Client: My target is a coiled coil domain-containing protein from Candidatus Accumulibacter aalborgensis, or possibly one domain of it: MSTRRDEYIEKMKLQLDDVNAKMSALEAKAQEAKAGAHEKYQAEMAKLREQSQLAIAKLDELRAAGEDSWETMVAEMEKLRDAFIRSFHYFKSQI

My starting binder is an antibody Fv: VH: EVQLVESGGGLVQPGGSLRLSCAASGFDFDDYLMHWVRQAPGKGLEWVASILGYFTFTYYADSVKGRFTISADTSKNTAYLQMNSLRAEDTAVYYCARGGDPYSEDSAFDYWGQGTLVTVSS VL: DIQMTQSPSSLSASVGDRVTITCRASQSIGNYLAWYQQKPGKAPKLLIYSASSLQSGVPSRFSGSRSGTDFTLTISSLQPEDFATYYCQQTGLTYNTPLTFGQGTKVEIK

In silico complex, binder last:
């Protein structure tokens, strides 16, 4: 069972690393956007950074999860990842 | 207009392999989940695998985990299903479908291909 | 894993009848439920998404509703082109909730 948990954690880490790498590229594109939209883009970037931090923190909690809490914490982990991805795609559509 | 075209089906022996393709057009491939769904003759629909190709996030049904690999080439707007260690129970029509965009939270399948038949038989 | 149980598995009806198909989720899925129509030899077609939202181009005689974990597809006045198999599907992609289809309901001419 620890092997399946380790595989899940590694896959989730790779997914979050991928979104974070693409978030940095998206931030660079947002800075090239029209100056009149910069307040809106800064608010969306702040939301993305916060969601990234929440997802990373949840992954660290999941590494320490006991057997009784594992499934609940995985559900929470996936909600945070999915919220992060949704915000990313929304912001990408605005640029 | 949105189009999905599957290819790569055929007859294969148990233990064999096939690779299915789903060529997509008419939408921004990066923004959507793509799915494989199969239907055995005379049976219902079974979800097989999903991919968010922009990030290469993958999801699998337990029945195919470890044997099937979903992938995408976003430069070609194409999703793939590599099927290994095939069994008779994998015999089905395989559909690809487009899900909702990830920011909507709902992944209902609004466009489907016409399907490609995979027959696993001695 | 979430199980999606449709009822009935089949029914016979006449043109003009009101038809009701039920789908029950084994645990809460919110409104993440879609309905599909499939005719023999054809790909499924999306009818309803988000439990009750009508897909573009689908006739208004189709409707969906939710009560807790029970979902209903209703055809208010059955037409000849509505004889098909109908599937519900859980549409929220999570770790513990695969995109599971119900077993299907075949609507046949009486």
């Amino acid at each position: 069972m620890s092997t399946r948990r380790d595989e899940y954690i590694e896959k989730m880490k790779l997914q979050l690393d991928d979104v974070n790498a693409k978030m940095s590229a998206l931030e660079a594109k947002a800075q090239e956007a029209k100056a009149g939209a910069h307040e809106k883009y800064q608010a969306e970037m702040a939301k993305l950074r916060e969601q990234s931090q929440l997802a990373i923190a949840k992954l660290d909690e999941l590494r320490a999860a006991g057997e009784d809490s594992w499934e609940t914490m995985v559900a929470e982990m996936e909600k945070l990842r999915d919220a992060f991805i949704r915000s990313f795609h929304y912001f990408k559509s605005q640029i | 207009e949105v189009q999905l075209v599957e290819s790569g089906g055929g007859l294969v022996q148990p233990g064999g392999s096939l690779r299915l393709s789903c060529a997509a057009s008419g939408f921004d491939f990066d923004d959507y989940l793509m799915h494989w769904v199969r239907q055995a003759p005379g049976k219902g629909l079974e979800w097989v695998a999903s991919i968010l190709g922009y990030f290469t996030f993958t999801y699998y049904a337990d029945s195919v985990k470890g044997r099937f690999t979903i992938s995408a080439d976003t430069s070609k707007n194409t999703a793939y299903l590599q099927m290994n260690s095939l069994r008779a129970e994998d015999t089905a029509v395989y559909y690809c479908a487009r899900g909702g965009d990830p920011y909507s939270e709902d992944s209902a399948f609004d466009y489907w291909g016409q399907g490609t038949l995979v027959t696993v038989s001695s | 894993d979430i199980q999606m149980t449709q009822s009935p598995s089949s029914l016979s009806a006449s043109v003009g009848d009101r038809v009701t198909i039920t789908c029950r989720a084994s645990q809460s899925i919110g409104n993440y439920l879609a309905w599909y129509q499939q005719k023999p030899g054809k790909a499924p077609k999306l009818l309803i998404y988000s439990a009750s939202s009508l897909q573009s181009g689908v006739p208004s005689r189709f409707s969906g509703s939710r009560s807790g974990t029970d979902f209903t597809l209703t055809i208010s006045s059955l037409q000849p082109e509505d004889f098909a198999t109908y599937y519900c599907q859980q549409t929220g992609l999570t770790y513990n909730t695969p995109l599971t289809f119900g077993q299907g309901t075949k609507v046949e001419i009486k």

What is the site like?

Consultant: It is a helical surface where the hydrophobic V19, I85 and F88 sit among charged and polar residues such as K22, E78, R86, H89 and K92. Target residues carry no prefix, while H: and L: mark the antibody's heavy and light chains, each numbered sequentially. All structures and outcomes here are model predictions, untested by experiment.

Client: The first step is H:F57D, in CDR-H2. The phenylalanine rests against Q15, V19 and I85.

Consultant: The predicted effect is strongly negative, and the variant has no reliable pose. Putting a charge against valine and isoleucine probably costs both hydrophobic contact and the carboxylate's hydration.

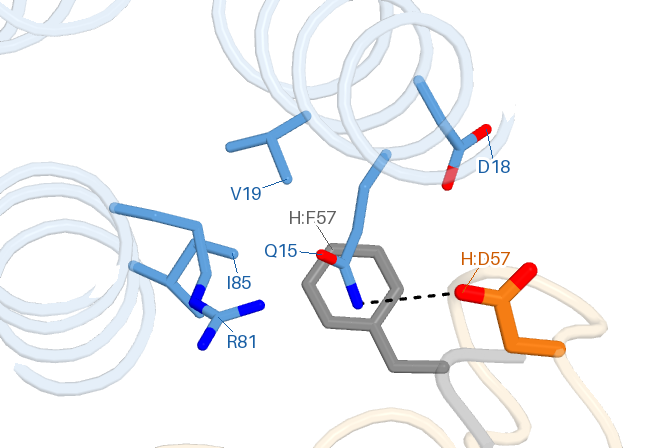
H:F57D near Q15, V19 and I85, with the old side chain gray, the new one orange and target residues blue. In every panel, a dashed line is a polar contact in that particular model; the discussion ignores those that don't recur across predictions.

Client: What about H:Y54W? This CDR-H2 tyrosine contacts K22, F88 and K92, and its backbone hydrogen-bonds to K22.

Consultant: Here the predicted effect is negative. Tryptophan reaches the same residues, but the hydrogen bond disappears. The larger ring may sit awkwardly between F88 and the lysines.

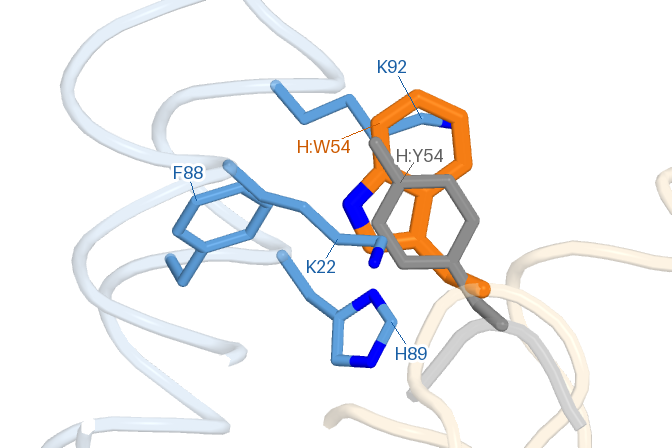
H:Y54W with K22, F88, H89 and K92.

Client: And H:Y54F, replacing the same tyrosine?

Consultant: The predicted effect is neutral, so the starting design remains the running best. Phenylalanine keeps the packing and the backbone bond, and also touches H89. The hydroxyl seems dispensable.

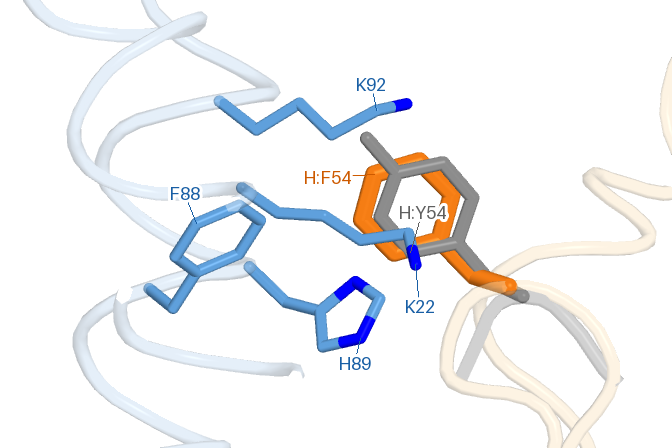
H:Y54F beside K22, F88, H89 and K92.

Client: Next is H:F55G+H:T56N+H:Y103V. In CDR-H2, H:F55 lies against D18, V19, K22, I85 and F88, while H:T56 grazes D18. H:Y103, in CDR-H3, contacts R86 and H89.

Consultant: This has a strongly negative predicted effect, with no dependable placement on the target. Removing two aromatic rings plausibly strips away much of the contact surface, though no single mutation can be blamed.

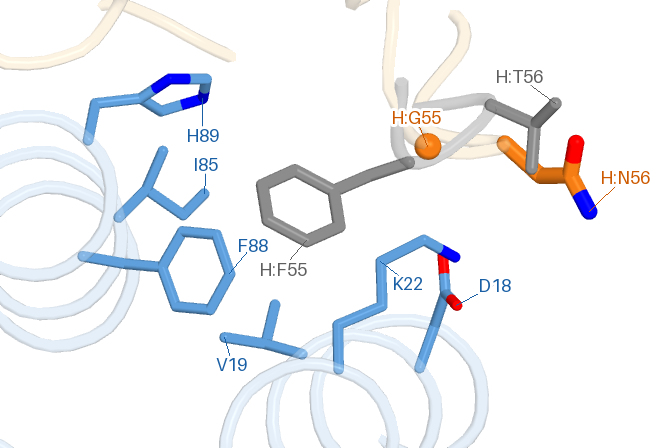
H:F55G and H:T56N laid onto the earlier design's pose, near D18, V19, I85 and F88.

Client: Suppose the only mutation is H:F55Y, at the ring between V19, I85 and F88.

Consultant: The predicted effect is strongly negative, and the pose becomes uncertain. The only addition is a hydroxyl, which I suspect is crowded or lacks a hydrogen-bond partner in this hydrophobic patch.

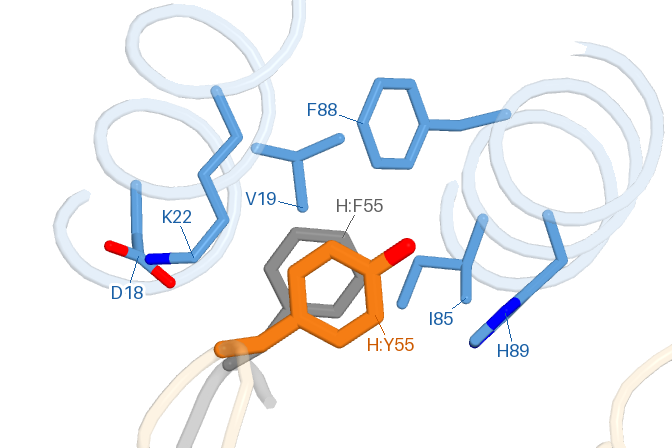
H:F55Y with D18, V19, K22, I85 and F88.

Client: Then comes H:L52F+H:Y54F+H:F55Y. H:L52, also in CDR-H2, only brushes I85 and H89, and the two rings share K22 and F88.

Consultant: Again the predicted effect is strongly negative, without a trustworthy pose. H:F55Y does that alone, so it could account for the result. We learn little about H:L52F.

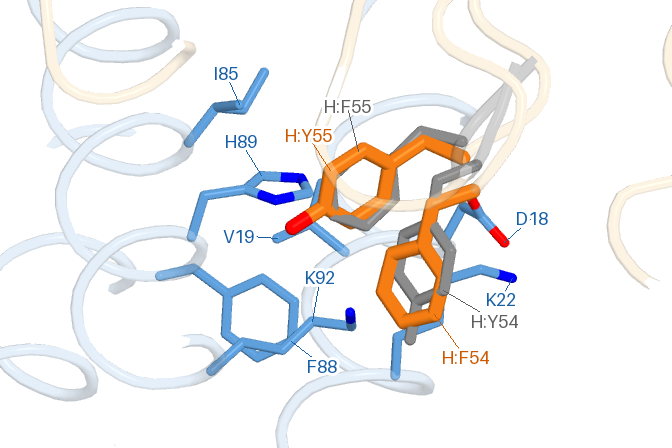
H:F55Y and H:Y54F near V19, K22, I85, F88 and K92.

Client: How about H:F55M+H:T56D+H:F57L? Both phenylalanines cover V19 and I85, and the threonine sits at the edge of D18.

Consultant: The step's predicted effect is negative, and no convincing pose emerges. Flexible aliphatic side chains may cover the patch less well than rings, and the aspartate could repel D18. These contributions cannot be separated.

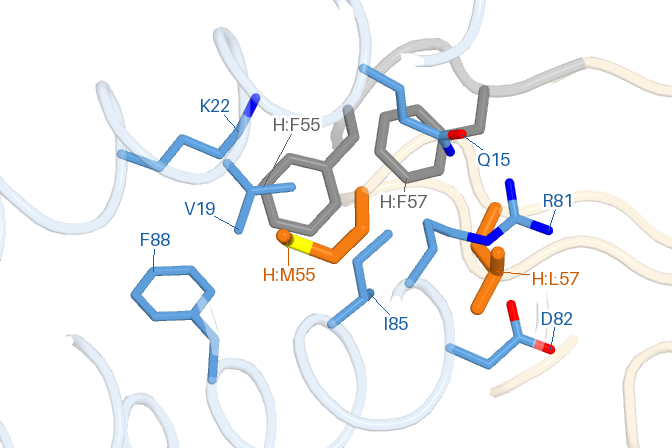
H:F55M and H:F57L with Q15, V19, K22, I85 and F88.

Client: Now take H:P102V+H:Y103R+L:Y95F. In CDR-H3, the proline skims R86 and H89, and the tyrosine packs against both. L:Y95, in CDR-L3, contacts Y8 and V74, with a backbone hydrogen bond to E78.

Consultant: The predicted effect is positive, and this becomes the running best. H:V102 settles against H89, H:R103 lies along H89 and Y90, and H:Y54 gains contact with H89. L:F95 moves over to R81, D82 and I85. Fuller coverage around H89 and I85 may explain the gain, but the credit belongs to the mutations as a group.

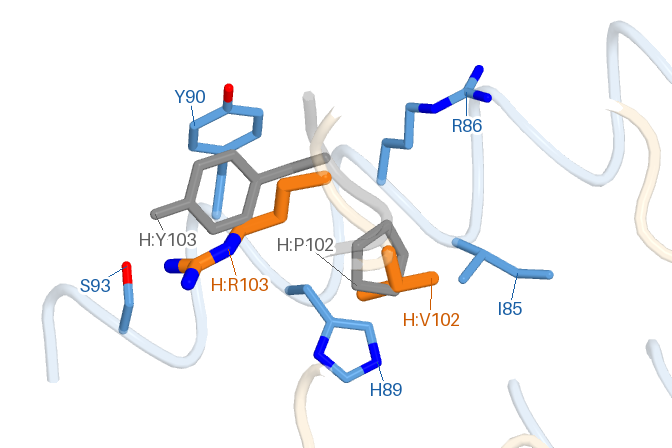
H:Y103R and H:P102V near R86, H89, Y90 and S93.

Client: On that background, what does H:Y54W do? The tyrosine now touches K22, F88, H89 and K92.

Consultant: Its predicted effect is strongly negative. Tryptophan holds K22, F88 and K92 but misses H89, and neighboring H:F55 loses I85. With a setback on both backgrounds, the likeliest reading is that the indole is too bulky here.

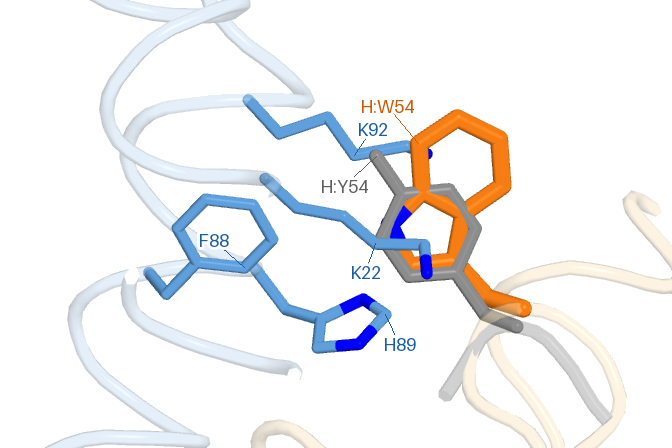
H:Y54W among K22, F88, H89 and K92.

Client: Consider H:Y54F+H:F57L+L:L93V. The tyrosine has those same partners, H:F57 now contacts Q15 and I85, and L:L93, in CDR-L3, lightly touches D82 and R86.

Consultant: The predicted effect is neutral, so these are not carried forward. H:F54 retains K22 and F88, H:L57 keeps Q15 and I85, and L:V93 just reaches R86. H:Y59 switches its hydrogen bond from Q15 to R81, while L:F95 trades R81 for R86 and gains a backbone bond to D82. In this combination leucine seems adequate at H:57, suggesting that hydrophobicity matters more there than aromaticity.

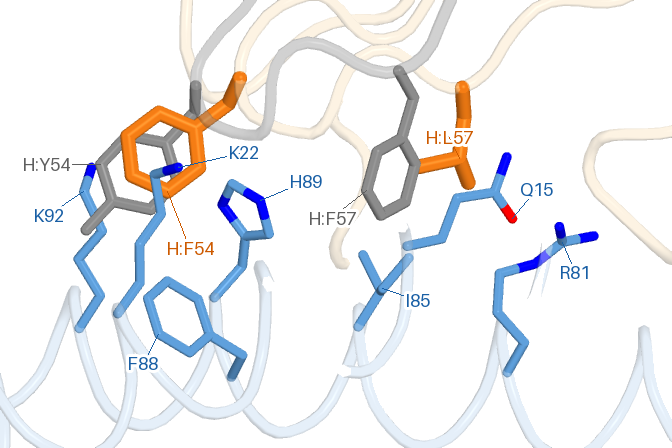
H:Y54F and H:F57L with Q15, K22, I85 and F88.

Client: What of H:D30F+H:D31P+L:L93P? In CDR-H1, H:D30 is marginally in contact with H89 and K92, while H:D31 hydrogen-bonds to H89 and forms a salt bridge with K92. L:L93 grazes D82 and R86.

Consultant: A strongly negative effect is predicted, and the binder cannot be placed with confidence. Two negative charges near K92 are gone, and the prolines could distort their loops. Any of these might contribute.

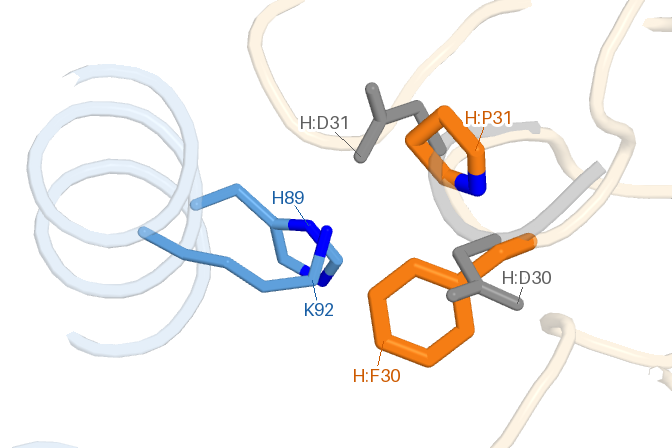
H:D30F and H:D31P laid onto the earlier design's pose, beside H89 and K92.

Client: The next step is H:S107R. This CDR-H3 serine makes no consistent contact with the target.

Consultant: The predicted effect is positive, making this the running best. The arginine lies near R86, a like charge, so its own contacts do not explain the gain. Elsewhere, H:L52 picks up I85, H:F57 picks up D18, and L:T94 hydrogen-bonds to E78. Meanwhile H:F55 loses I85, and the hydrogen bonds from H:Y59 to Q15 and L:N96 to E78 disappear. The benefit may come indirectly, through a shift in how the loops sit.

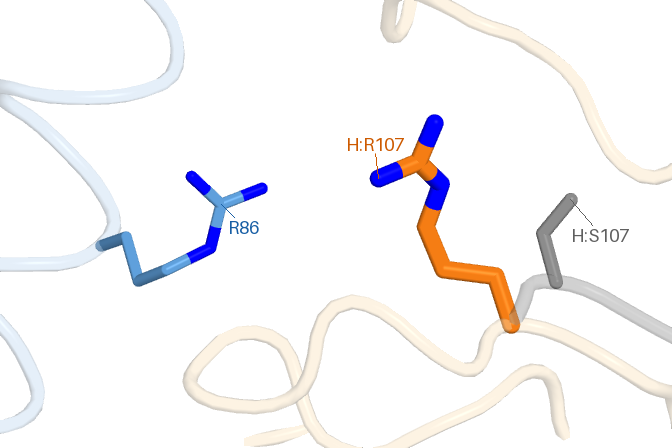
H:S107R near R86.

Client: How does H:Y54G+L:T94G+L:F95K fare? H:Y54 contacts K22, F88, H89 and K92. In CDR-L3, L:T94 packs against E78 and hydrogen-bonds to it, and L:F95 covers D82 and I85, with a backbone bond to D82.

Consultant: For this set the predicted effect is strongly negative. H:G54 makes only a backbone bond to K22, L:G94 hardly reaches E78, and L:K95 finds no stable partner. H:F57 also loses D18, and H:R103 loses Y90 and its hydrogen bond to S93. H:D30 gains a salt bridge with K92 and H:T56 gains hydrogen bonds to D18, but these apparently cannot make up for so much lost packing.

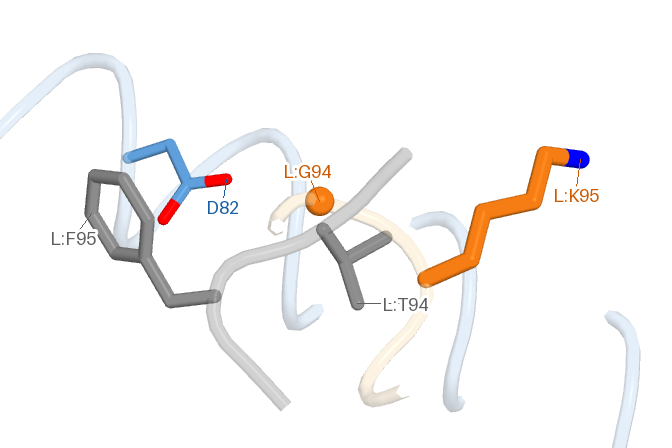
L:F95K and L:T94G with D82 shown, the old binder laid onto the new pose.

Client: And H:D30S alone? That aspartate has only glancing contact with H89 and K92.

Consultant: The predicted effect is strongly negative, leaving no reliable pose. Such slight contacts do not explain it. The charge may attract K92 from a distance, or the residue may help shape CDR-H1.

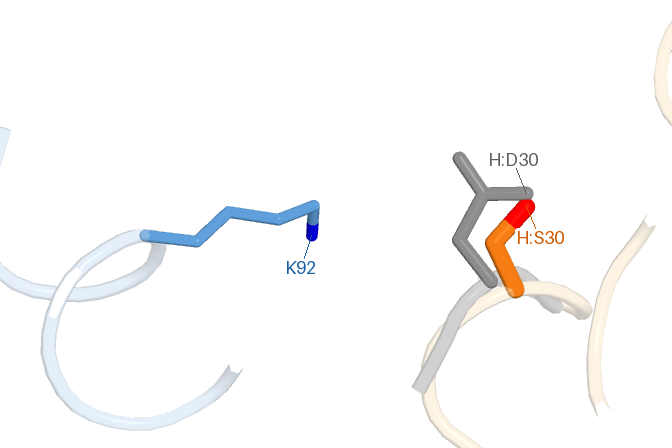
H:D30S laid onto the earlier design's pose, near K92.

Client: What happens with H:Y54F+H:D106N+L:N96S? The tyrosine still meets K22, F88, H89 and K92. H:D106, in CDR-H3, has no lasting target contact, and L:N96, in CDR-L3, rests on E78 and hydrogen-bonds to R81.

Consultant: This is predicted to be neutral, and the running best stands. H:F54 keeps all those partners except H89, H:N106 stays clear of the target, and L:S96 hydrogen-bonds to both E78 and R81. These conservative swaps probably preserve the chemistry that matters.

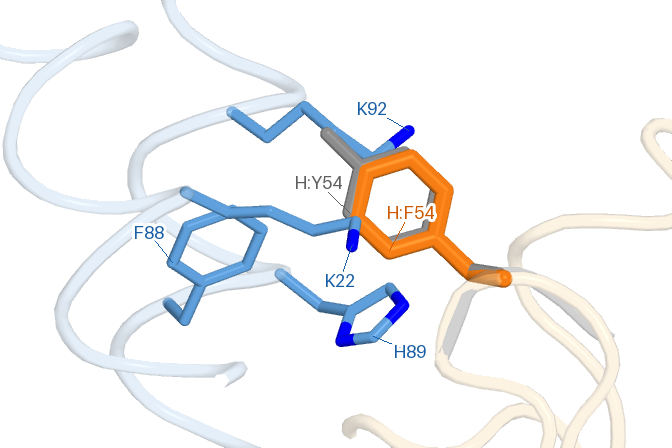
H:Y54F next to K22, F88, H89 and K92.

Client: Which design is best overall?

Consultant: The one carrying H:P102V+H:Y103R+H:S107R+L:Y95F. Its predicted advantage over the start is large, and its interface is modelled with confidence: VH: EVQLVESGGGLVQPGGSLRLSCAASGFDFDDYLMHWVRQAPGKGLEWVASILGYFTFTYYADSVKGRFTISADTSKNTAYLQMNSLRAEDTAVYYCARGGDVRSEDRAFDYWGQGTLVTVSS VL: DIQMTQSPSSLSASVGDRVTITCRASQSIGNYLAWYQQKPGKAPKLLIYSASSLQSGVPSRFSGSRSGTDFTLTISSLQPEDFATYYCQQTGLTFNTPLTFGQGTKVEIK

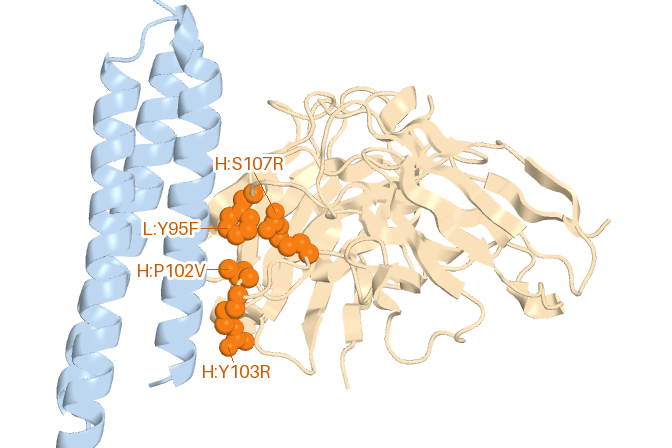
The whole final complex, with the target pale blue, the binder pale orange and side chains that differ from the start as orange spheres.

Client: So what does this target want from a binder?

Consultant: The predictions favor a hydrophobic CDR-H2 over V19, I85 and F88. That means phenylalanine at H:55, tyrosine or phenylalanine at H:54, and phenylalanine at H:57, where leucine passes in one combination. They also favor keeping H:D30 and H:D31 near K92, though only H:D30 is examined alone.

H:V102 and H:R103 around H89, together with L:F95 on D82 and I85, are favored as a set. Polar side chains at L:94 and L:96 suit E78 and R81. H:R107 is favored too, for reasons its contacts leave unclear.

The predictions argue against aspartate at H:57, tyrosine at H:55, tryptophan at H:54, serine at H:30, and combinations that replace the interface's aromatic rings with glycine.